# A nanobody interface on a Gallionellaceae phosphatase domain

The starting design is a nanobody that meets its target, a tyrosine-specific protein phosphatase domain-containing protein from Gallionellaceae, with all three CDRs and part of its framework. All structures and binding outcomes described here are computational estimates, and none has been measured.

Target: MPLKNVMFTGREQAESRHGWPDWAIISITEPDYYPANLQPGWHSVLRLEFDDIVETRDPYVLFTHQQARVIIEFVRECHIRSCEGILVHCKAGVSRSAAVAKWISEKHHLAFPAGYDLYNRHVYAVLRDEYMLG

Starting design: QVQLVESGGGLVQAGGSLRLSCAASGRLGSVFWVGWFRQAPGKEREFVAVVDGLTGSTDYAHSVKGRFTISRDNAKNTVYLQMNSLKPEDTAVYYCAVFGLDSELQQLHYWGQGTQVTVSS

Folding the sequences together gives this model.
Amino acid sequence: MPLKNVMFTGREQAESRHGWPDWAIISITEPDYYPANLQPGWHSVLRLEFDDIVETRDPYVLFTHQQARVIIEFVRECHIRSCEGILVHCKAGVSRSAAVAKWISEKHHLAFPAGYDLYNRHVYAVLRDEYMLG
Amino acid sequence: QVQLVESGGGLVQAGGSLRLSCAASGRLGSVFWVGWFRQAPGKEREFVAVVDGLTGSTDYAHSVKGRFTISRDNAKNTVYLQMNSLKPEDTAVYYCAVFGLDSELQQLHYWGQGTQVTVSS
Repeated sequence: MPLKNVMFTGREQAESRHGWPDWAIISITEPDYYPANLQPGWHSVLRLEFDDIVETRDPYVLFTHQQARVIIEFVRECHIRSCEGILVHCKAGVSRSAAVAKWISEKHHLAFPAGYDLYNRHVYAVLRDEYMLG
Repeated sequence: QVQLVESGGGLVQAGGSLRLSCAASGRLGSVFWVGWFRQAPGKEREFVAVVDGLTGSTDYAHSVKGRFTISRDNAKNTVYLQMNSLKPEDTAVYYCAVFGLDSELQQLHYWGQGTQVTVSS
């Protein structure tokens, strides 16, 4: 059964929800922050750490092709295991999580907010480029 | 539908203050965030400040942290941006935006029409 849904939100919105047994979660945090305090019950959890930047800027951590490969494999596993949906969160739910959700929505032909253009351009581009190579 | 109307922009000297307001009408099923964004001539629109729709926690762009404060008045369905210690670099059109779920549980976002802030040196 294919993925049916993808959503993105902020850290505190994600932390306030009980895990949805048929939904996976991708948790994006800054490298120097505590891991998100996710409630139990999510189908599967992927945790990544990178900052909301679009080019190298000291001391921030830019999203990498290796992290993109990790996301791509995680989403493939969710699809194989018949996850109903994926929730992606970052700190504010504006930029990083939107980029990942946009890529997932395009890959799996899912709804994405029309005209939403606030996503991190670098994260999206690296995911797109890494998927095309692999 | 949600409609957002910004007000409070204008011309101010460097070091001055302005308070922007964003009044919302209409309905979302639930609100994920409300925020302020700005676009200076020749630049891409950039994040300024956001408040979480559930908890009220705030976050700010590095360039405005300590100078700008986002707040909300749920009774008036209004979000504010208090801008202090304004610099010429803060000159831009400021937009309010909201992101959340509609009554059919689709993720949607809405923009205001913008309000001009001009900071003279």

Residues are numbered sequentially along each chain, without an antibody numbering scheme. CDR1 and CDR2 lie against the target's helical Glu12 and Gln13, and the binder's Asp59 forms a salt bridge with target Lys91. CDR3 covers the target strand around Met7 and Phe8 and reaches the loop bearing Tyr116. The binder's Trp33, Phe37 and Trp111 share a hydrophobic patch formed by target Val94, Tyr116 and Leu118. Each mutant is compared with its parent, the best design up to that point.

## CDR1 and the target helix

The edit p.Val31Leu likely disfavors complex formation, and strongly. The binder's Val31 hydrogen-bonds to target Gln13 through its backbone, whereas the leucine mutant cannot be placed reliably. Leucine has the same backbone groups, so the cause may be the loss of valine's β-branching, which restricts loop shape.

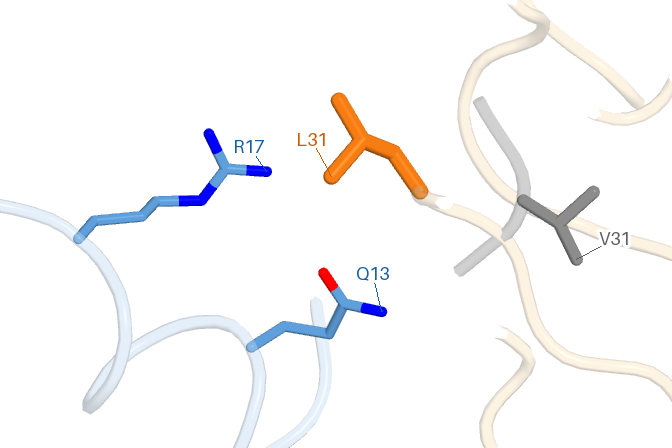
The p.Val31Leu mutant is overlaid on the parent's pose near target Gln13 and Arg17, with the old side chain gray, the new one orange and target residues blue. Throughout, dashed lines are the polar contacts of just the one model drawn; the discussion ignores those that don't recur across predictions.

The effect of p.Phe32Leu on target binding is a probable improvement. Leucine keeps the backbone hydrogen bond to target Gln13 but gives up the ring's packing on target Met7 and Thr9, while the binder's Gln107 loses touch with target Pro113. These losses do not explain the gain, though a smaller side chain may fit more easily. This mutant becomes the parent.

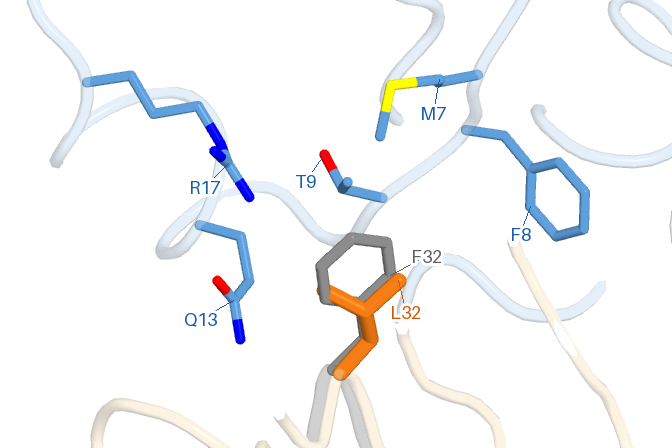
The p.Phe32Leu edit is shown with target Met7, Thr9 and Gln13.

Consider p.Val31Ile. Relative to the parent, predicted affinity is neither appreciably raised nor lowered. Both side chains only graze target Gln13. Isoleucine is β-branched like valine, which fits a role in shaping the loop. The parent keeps Val31.

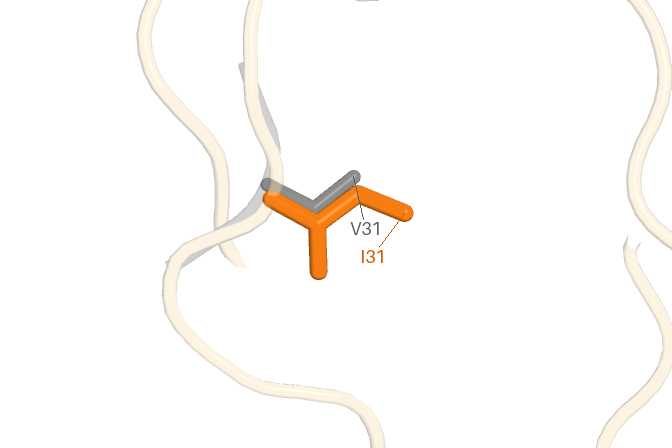
The p.Val31Ile edit is shown, with no target residue near enough to draw.

For p.Val31His with p.Asp59Glu, the computed verdict is highly detrimental. The parent's light contact with target Gln13 and its salt bridge to target Lys91 give way to an uncertain placement. Histidine lacks β-branching, and glutamate carries its charge one carbon farther out, so either edit could be responsible.

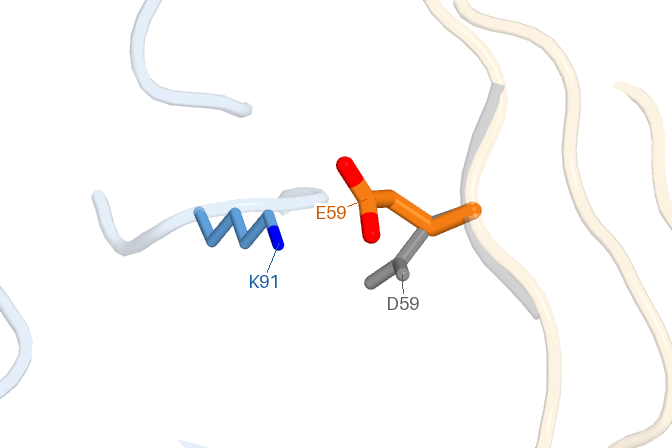
The p.Asp59Glu edit is shown near target Lys91, with the mutant overlaid on the parent's pose.

## CDR3 and CDR2 along the target's strand and helix

In comparison to the parent, the binder carrying p.His109Trp shows a large loss of predicted affinity. His109, in CDR3, rests on target Tyr116. In the mutant the pose shifts, and tryptophan instead contacts target Met7, Phe8, Thr9 and Gln13. The binder's Trp33 leaves target Leu118, and its Leu54 leaves target Gln13. The double ring may be too bulky for the original site, and its new contacts apparently do not compensate.

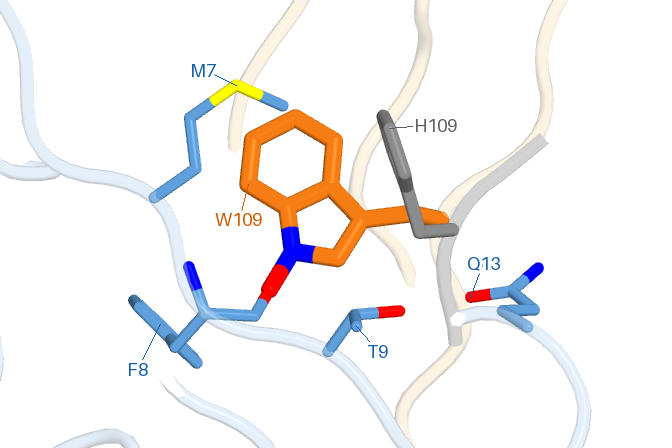
The p.His109Trp edit is shown with target Met7, Phe8, Thr9 and Gln13, with the parent overlaid on the new pose.

Put simply, p.Gly53Asp is predicted to make the binder stick much less tightly. Gly53, in CDR2, brushes target Gln13. Aspartate finds no stable partner, and the binder's Leu32 loses its backbone hydrogen bond to Gln13. Adding a charged side chain where there was none may disturb the neighboring loops.

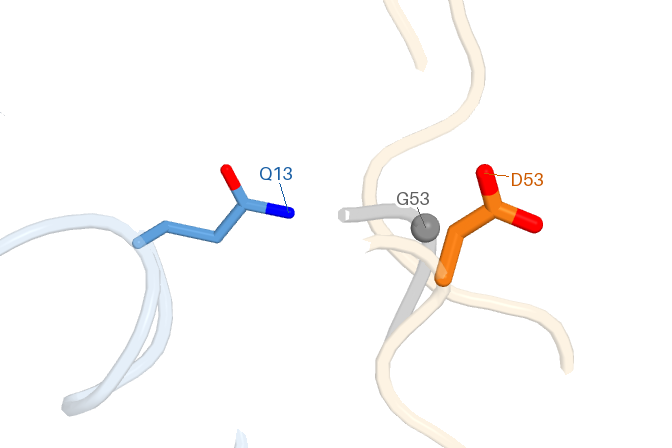
The p.Gly53Asp edit is shown beside target Gln13.

Together, p.Leu101Thr and p.Gln106Tyr likely favor complex formation. Within CDR3, the smaller threonine only skims target Met7, against which leucine packs. Tyrosine rests on target Ala111, whereas glutamine has no consistent contact. The new aromatic surface could help, but neither edit is tested alone. Both pass into the new parent.

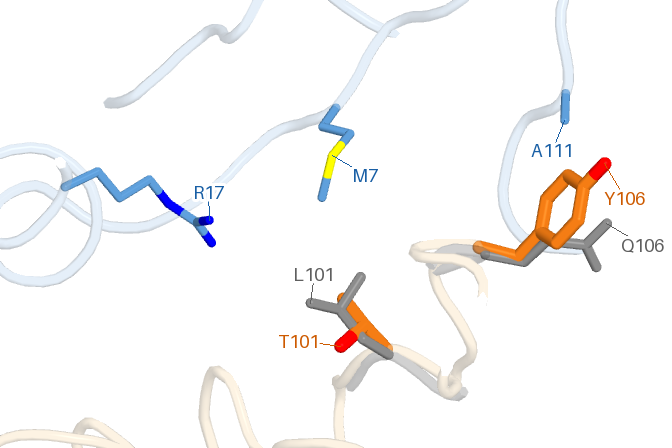
The p.Leu101Thr and p.Gln106Tyr edits are shown with target Met7, Arg17 and Ala111.

## The polar face of CDR2 and its neighbors

For p.Asp59Met, the effect on target binding is a probable impairment, and a large one. Asp59 lies against target Lys91 and pairs with its charge. Methionine cannot form that salt bridge, and the mutant has no dependable pose, suggesting that the ion pair helps anchor CDR2.

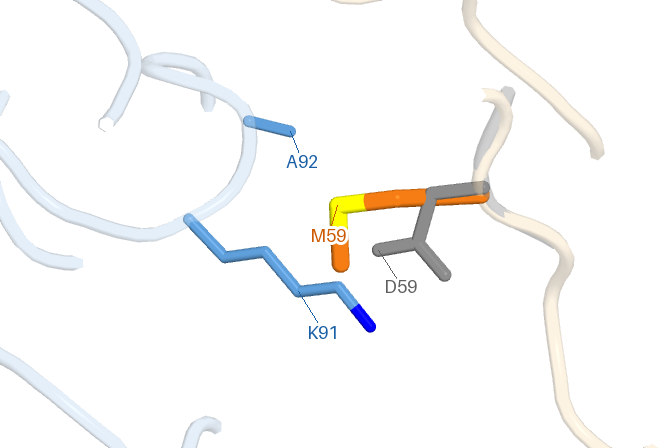
The p.Asp59Met mutant is overlaid on the parent's pose near target Lys91 and Ala92.

Consider next p.Asp52Asn. Predicted affinity falls far below the parent's. The binder's Asp52 sits near the like-charged target Glu12, so neutralizing it might seem helpful, yet the mutant's placement becomes uncertain. The contacts do not explain this; the carboxylate may support CDR2's own conformation.

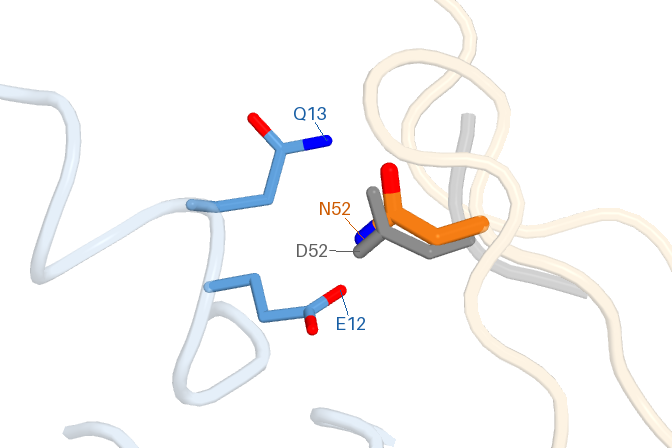
The p.Asp52Asn mutant is overlaid on the parent's pose near target Glu12 and Gln13.

The computed verdict on p.Trp33Leu with p.His109Trp is severely detrimental. The binder's Trp33 hydrogen-bonds to the backbone of target Gly93 and covers target Val94, Tyr116 and Leu118, while His109 also meets Tyr116. No trustworthy pose emerges for the mutant. Leucine lacks the indole's breadth and hydrogen-bond donor, but p.His109Trp is already unfavorable alone in an earlier parent, so the cost of losing Trp33 is unresolved.

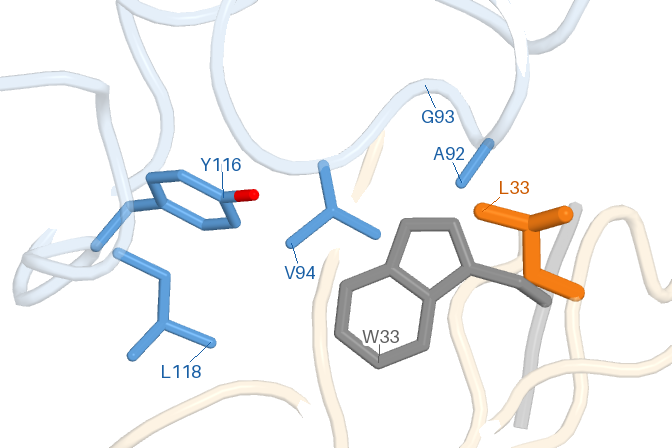
The p.Trp33Leu edit is shown with target Gly93, Val94, Tyr116 and Leu118.

Compared with the parent, the binder carrying p.Val50Leu and p.Ser57Asp shows a steep loss of modelled affinity. Leucine presses on target Ala92, which valine only brushes. Ser57 hydrogen-bonds to target Glu12, whereas aspartate sets a negative charge against it. The binder's Asp52 gains a hydrogen bond to target Gln13, but Leu32 and Asp59 lose packing on target Thr9 and Lys91, respectively. Repulsion is a plausible cause, although the edits are not separated.

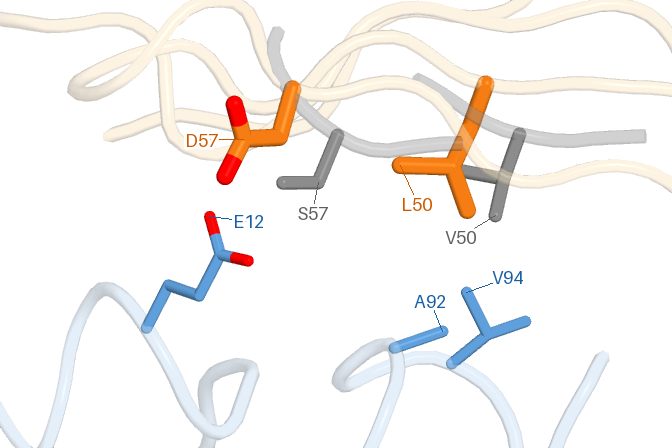
The p.Ser57Asp and p.Val50Leu edits are shown with target Glu12, Ala92 and Val94.

In plain terms, p.Leu32Phe with p.Asp52Asn is expected to loosen the binder's grip greatly. In this parent, Leu32 contacts target Thr9 and Gln13 and hydrogen-bonds to the latter through its backbone, while Asp52 lies near target Glu12. The mutant cannot be positioned with confidence. Since p.Asp52Asn alone has that effect, little is learned about restoring phenylalanine.

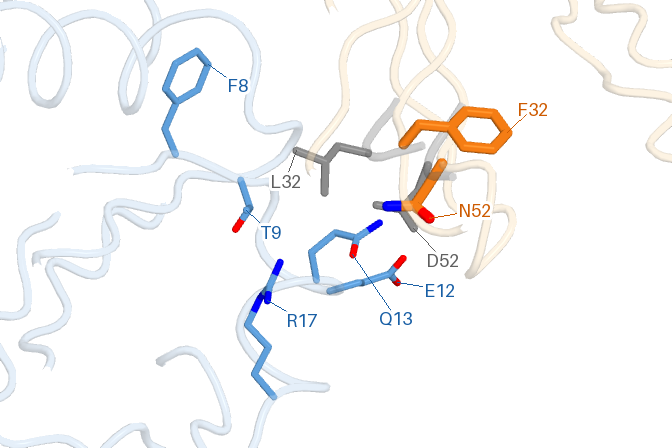
The p.Leu32Phe and p.Asp52Asn edits are shown near target Thr9, Glu12 and Gln13, overlaid on the parent's pose.

Made again in the current parent, p.Gly53Asp likely disfavors complex formation, plainly but less severely than before. Aspartate, like glycine, grazes target Gln13. The binder's Leu32 again loses its hydrogen bond to Gln13, and also its contact with target Thr9. The repetition suggests that this CDR2 edit acts partly by unseating CDR1.

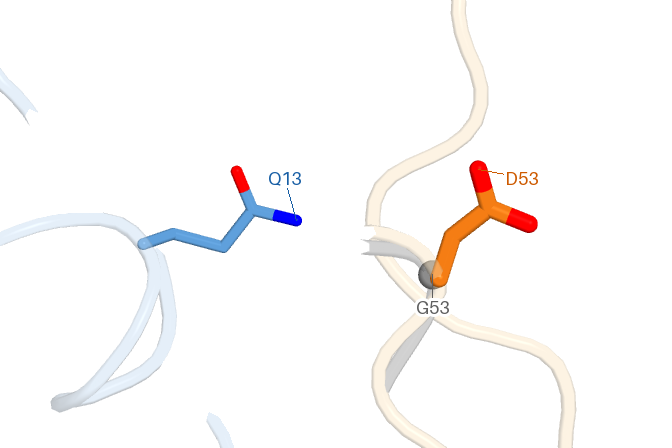
The p.Gly53Asp edit is shown in the current parent beside target Gln13.

## CDR3 between the target's strand and loop

The effect of p.Phe99His on target binding is a probable impairment. Both rings lie against target Phe8, Pro113 and Tyr116, and the binder's Gln107 even gains packing on Phe8. With the same partners retained, the likely difference is chemical: the smaller, polar imidazole is a poorer match for this hydrophobic site.

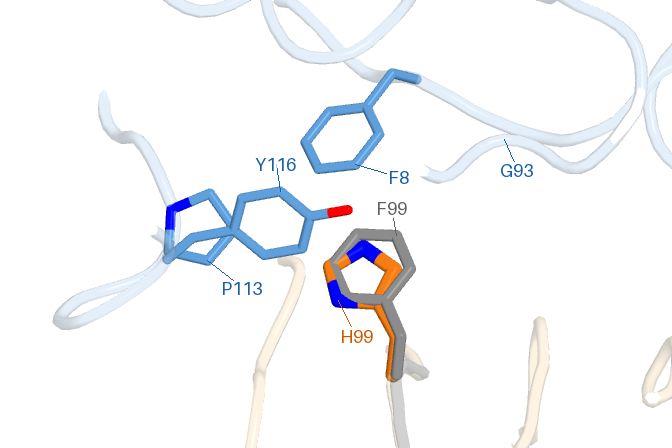
The p.Phe99His edit is shown with target Phe8, Pro113 and Tyr116.

Now consider p.Gln107Met. Relative to the parent, predicted affinity is sharply lowered. Gln107 lies along target Met7 and hydrogen-bonds to the backbone of target Phe8. Methionine has a similar length but no amide, and the mutant lacks a reliable pose, which points to the importance of that bond.

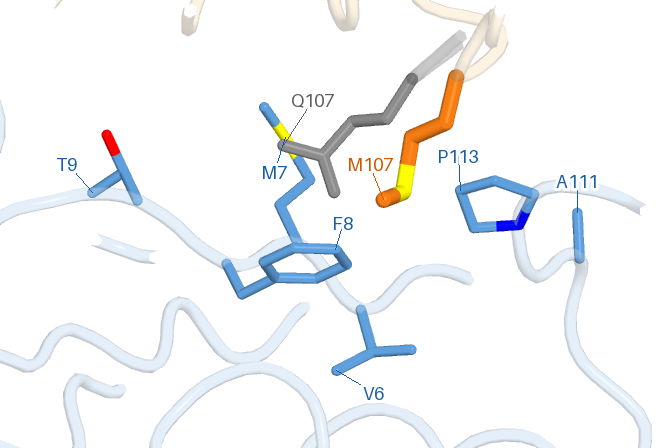
The p.Gln107Met edit is shown with target Met7, Phe8 and Thr9.

For p.Gln107Trp, the computed verdict is strongly detrimental. Glutamine's contacts with target Met7 and Phe8 again give way to an uncertain placement. Tryptophan can donate a hydrogen bond, but its rigid ring probably cannot reproduce the geometry of a slender amide at the strand's edge.

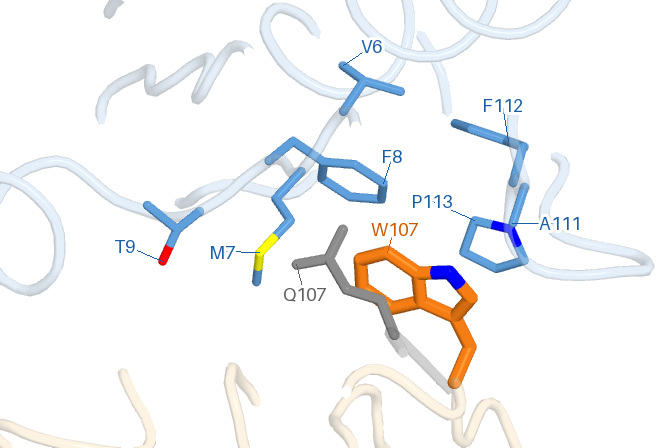
The p.Gln107Trp edit is shown with target Met7, Phe8 and Pro113.

In comparison to the parent, the binder carrying p.His109Phe shows a gain in predicted affinity. Histidine meets only target Tyr116, whereas phenylalanine spreads across target Gly115, Tyr116 and Leu118. A single nonpolar ring seems to suit this patch without the bulk that accompanies tryptophan's shifted pose. The edit is retained.

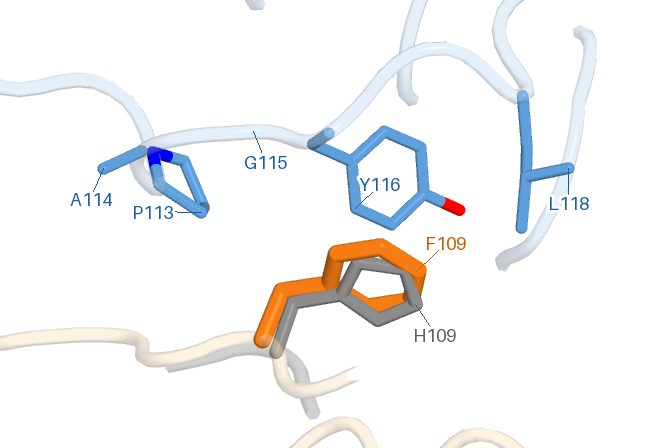
The p.His109Phe edit is shown with target Gly115, Tyr116 and Leu118.

## The interface as a whole

The best design overall carries p.Phe32Leu, p.Leu101Thr, p.Gln106Tyr and p.His109Phe. Its modelled interface is confident, and its predicted binding is far better than that of the starting design.

Final design: QVQLVESGGGLVQAGGSLRLSCAASGRLGSVLWVGWFRQAPGKEREFVAVVDGLTGSTDYAHSVKGRFTISRDNAKNTVYLQMNSLKPEDTAVYYCAVFGTDSELYQLFYWGQGTQVTVSS

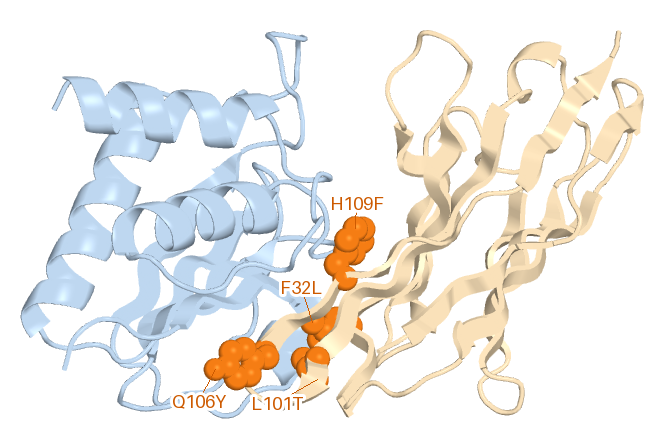
The whole final complex is shown with the target pale blue, the binder pale orange and the side chains that differ from the start as orange spheres.

The predictions favor a hydrophobic core flanked by precisely placed polar groups. Phenylalanines at binder positions 99 and 109 suit the surface spanning target Phe8, Pro113, Tyr116 and Leu118. The binder's Trp33, Phe37 and Trp111 complete that core, although none is tested alone. Around it, the models favor glutamine at 107 for the target's Phe8 backbone and aspartate at 59 for target Lys91, and they retain the hydroxyls of Thr55 and Ser57 against target Glu12.

Elsewhere in the binder, the predictions prefer a β-branched residue at 31, leucine at 32, aspartate at 52, glycine at 53, and Thr101 and Tyr106 as a pair. They argue against tryptophan at 107 or 109, histidine at 99, methionine in place of the polar anchors at 59 and 107, and added negative charge facing the target's Glu12 and Gln13.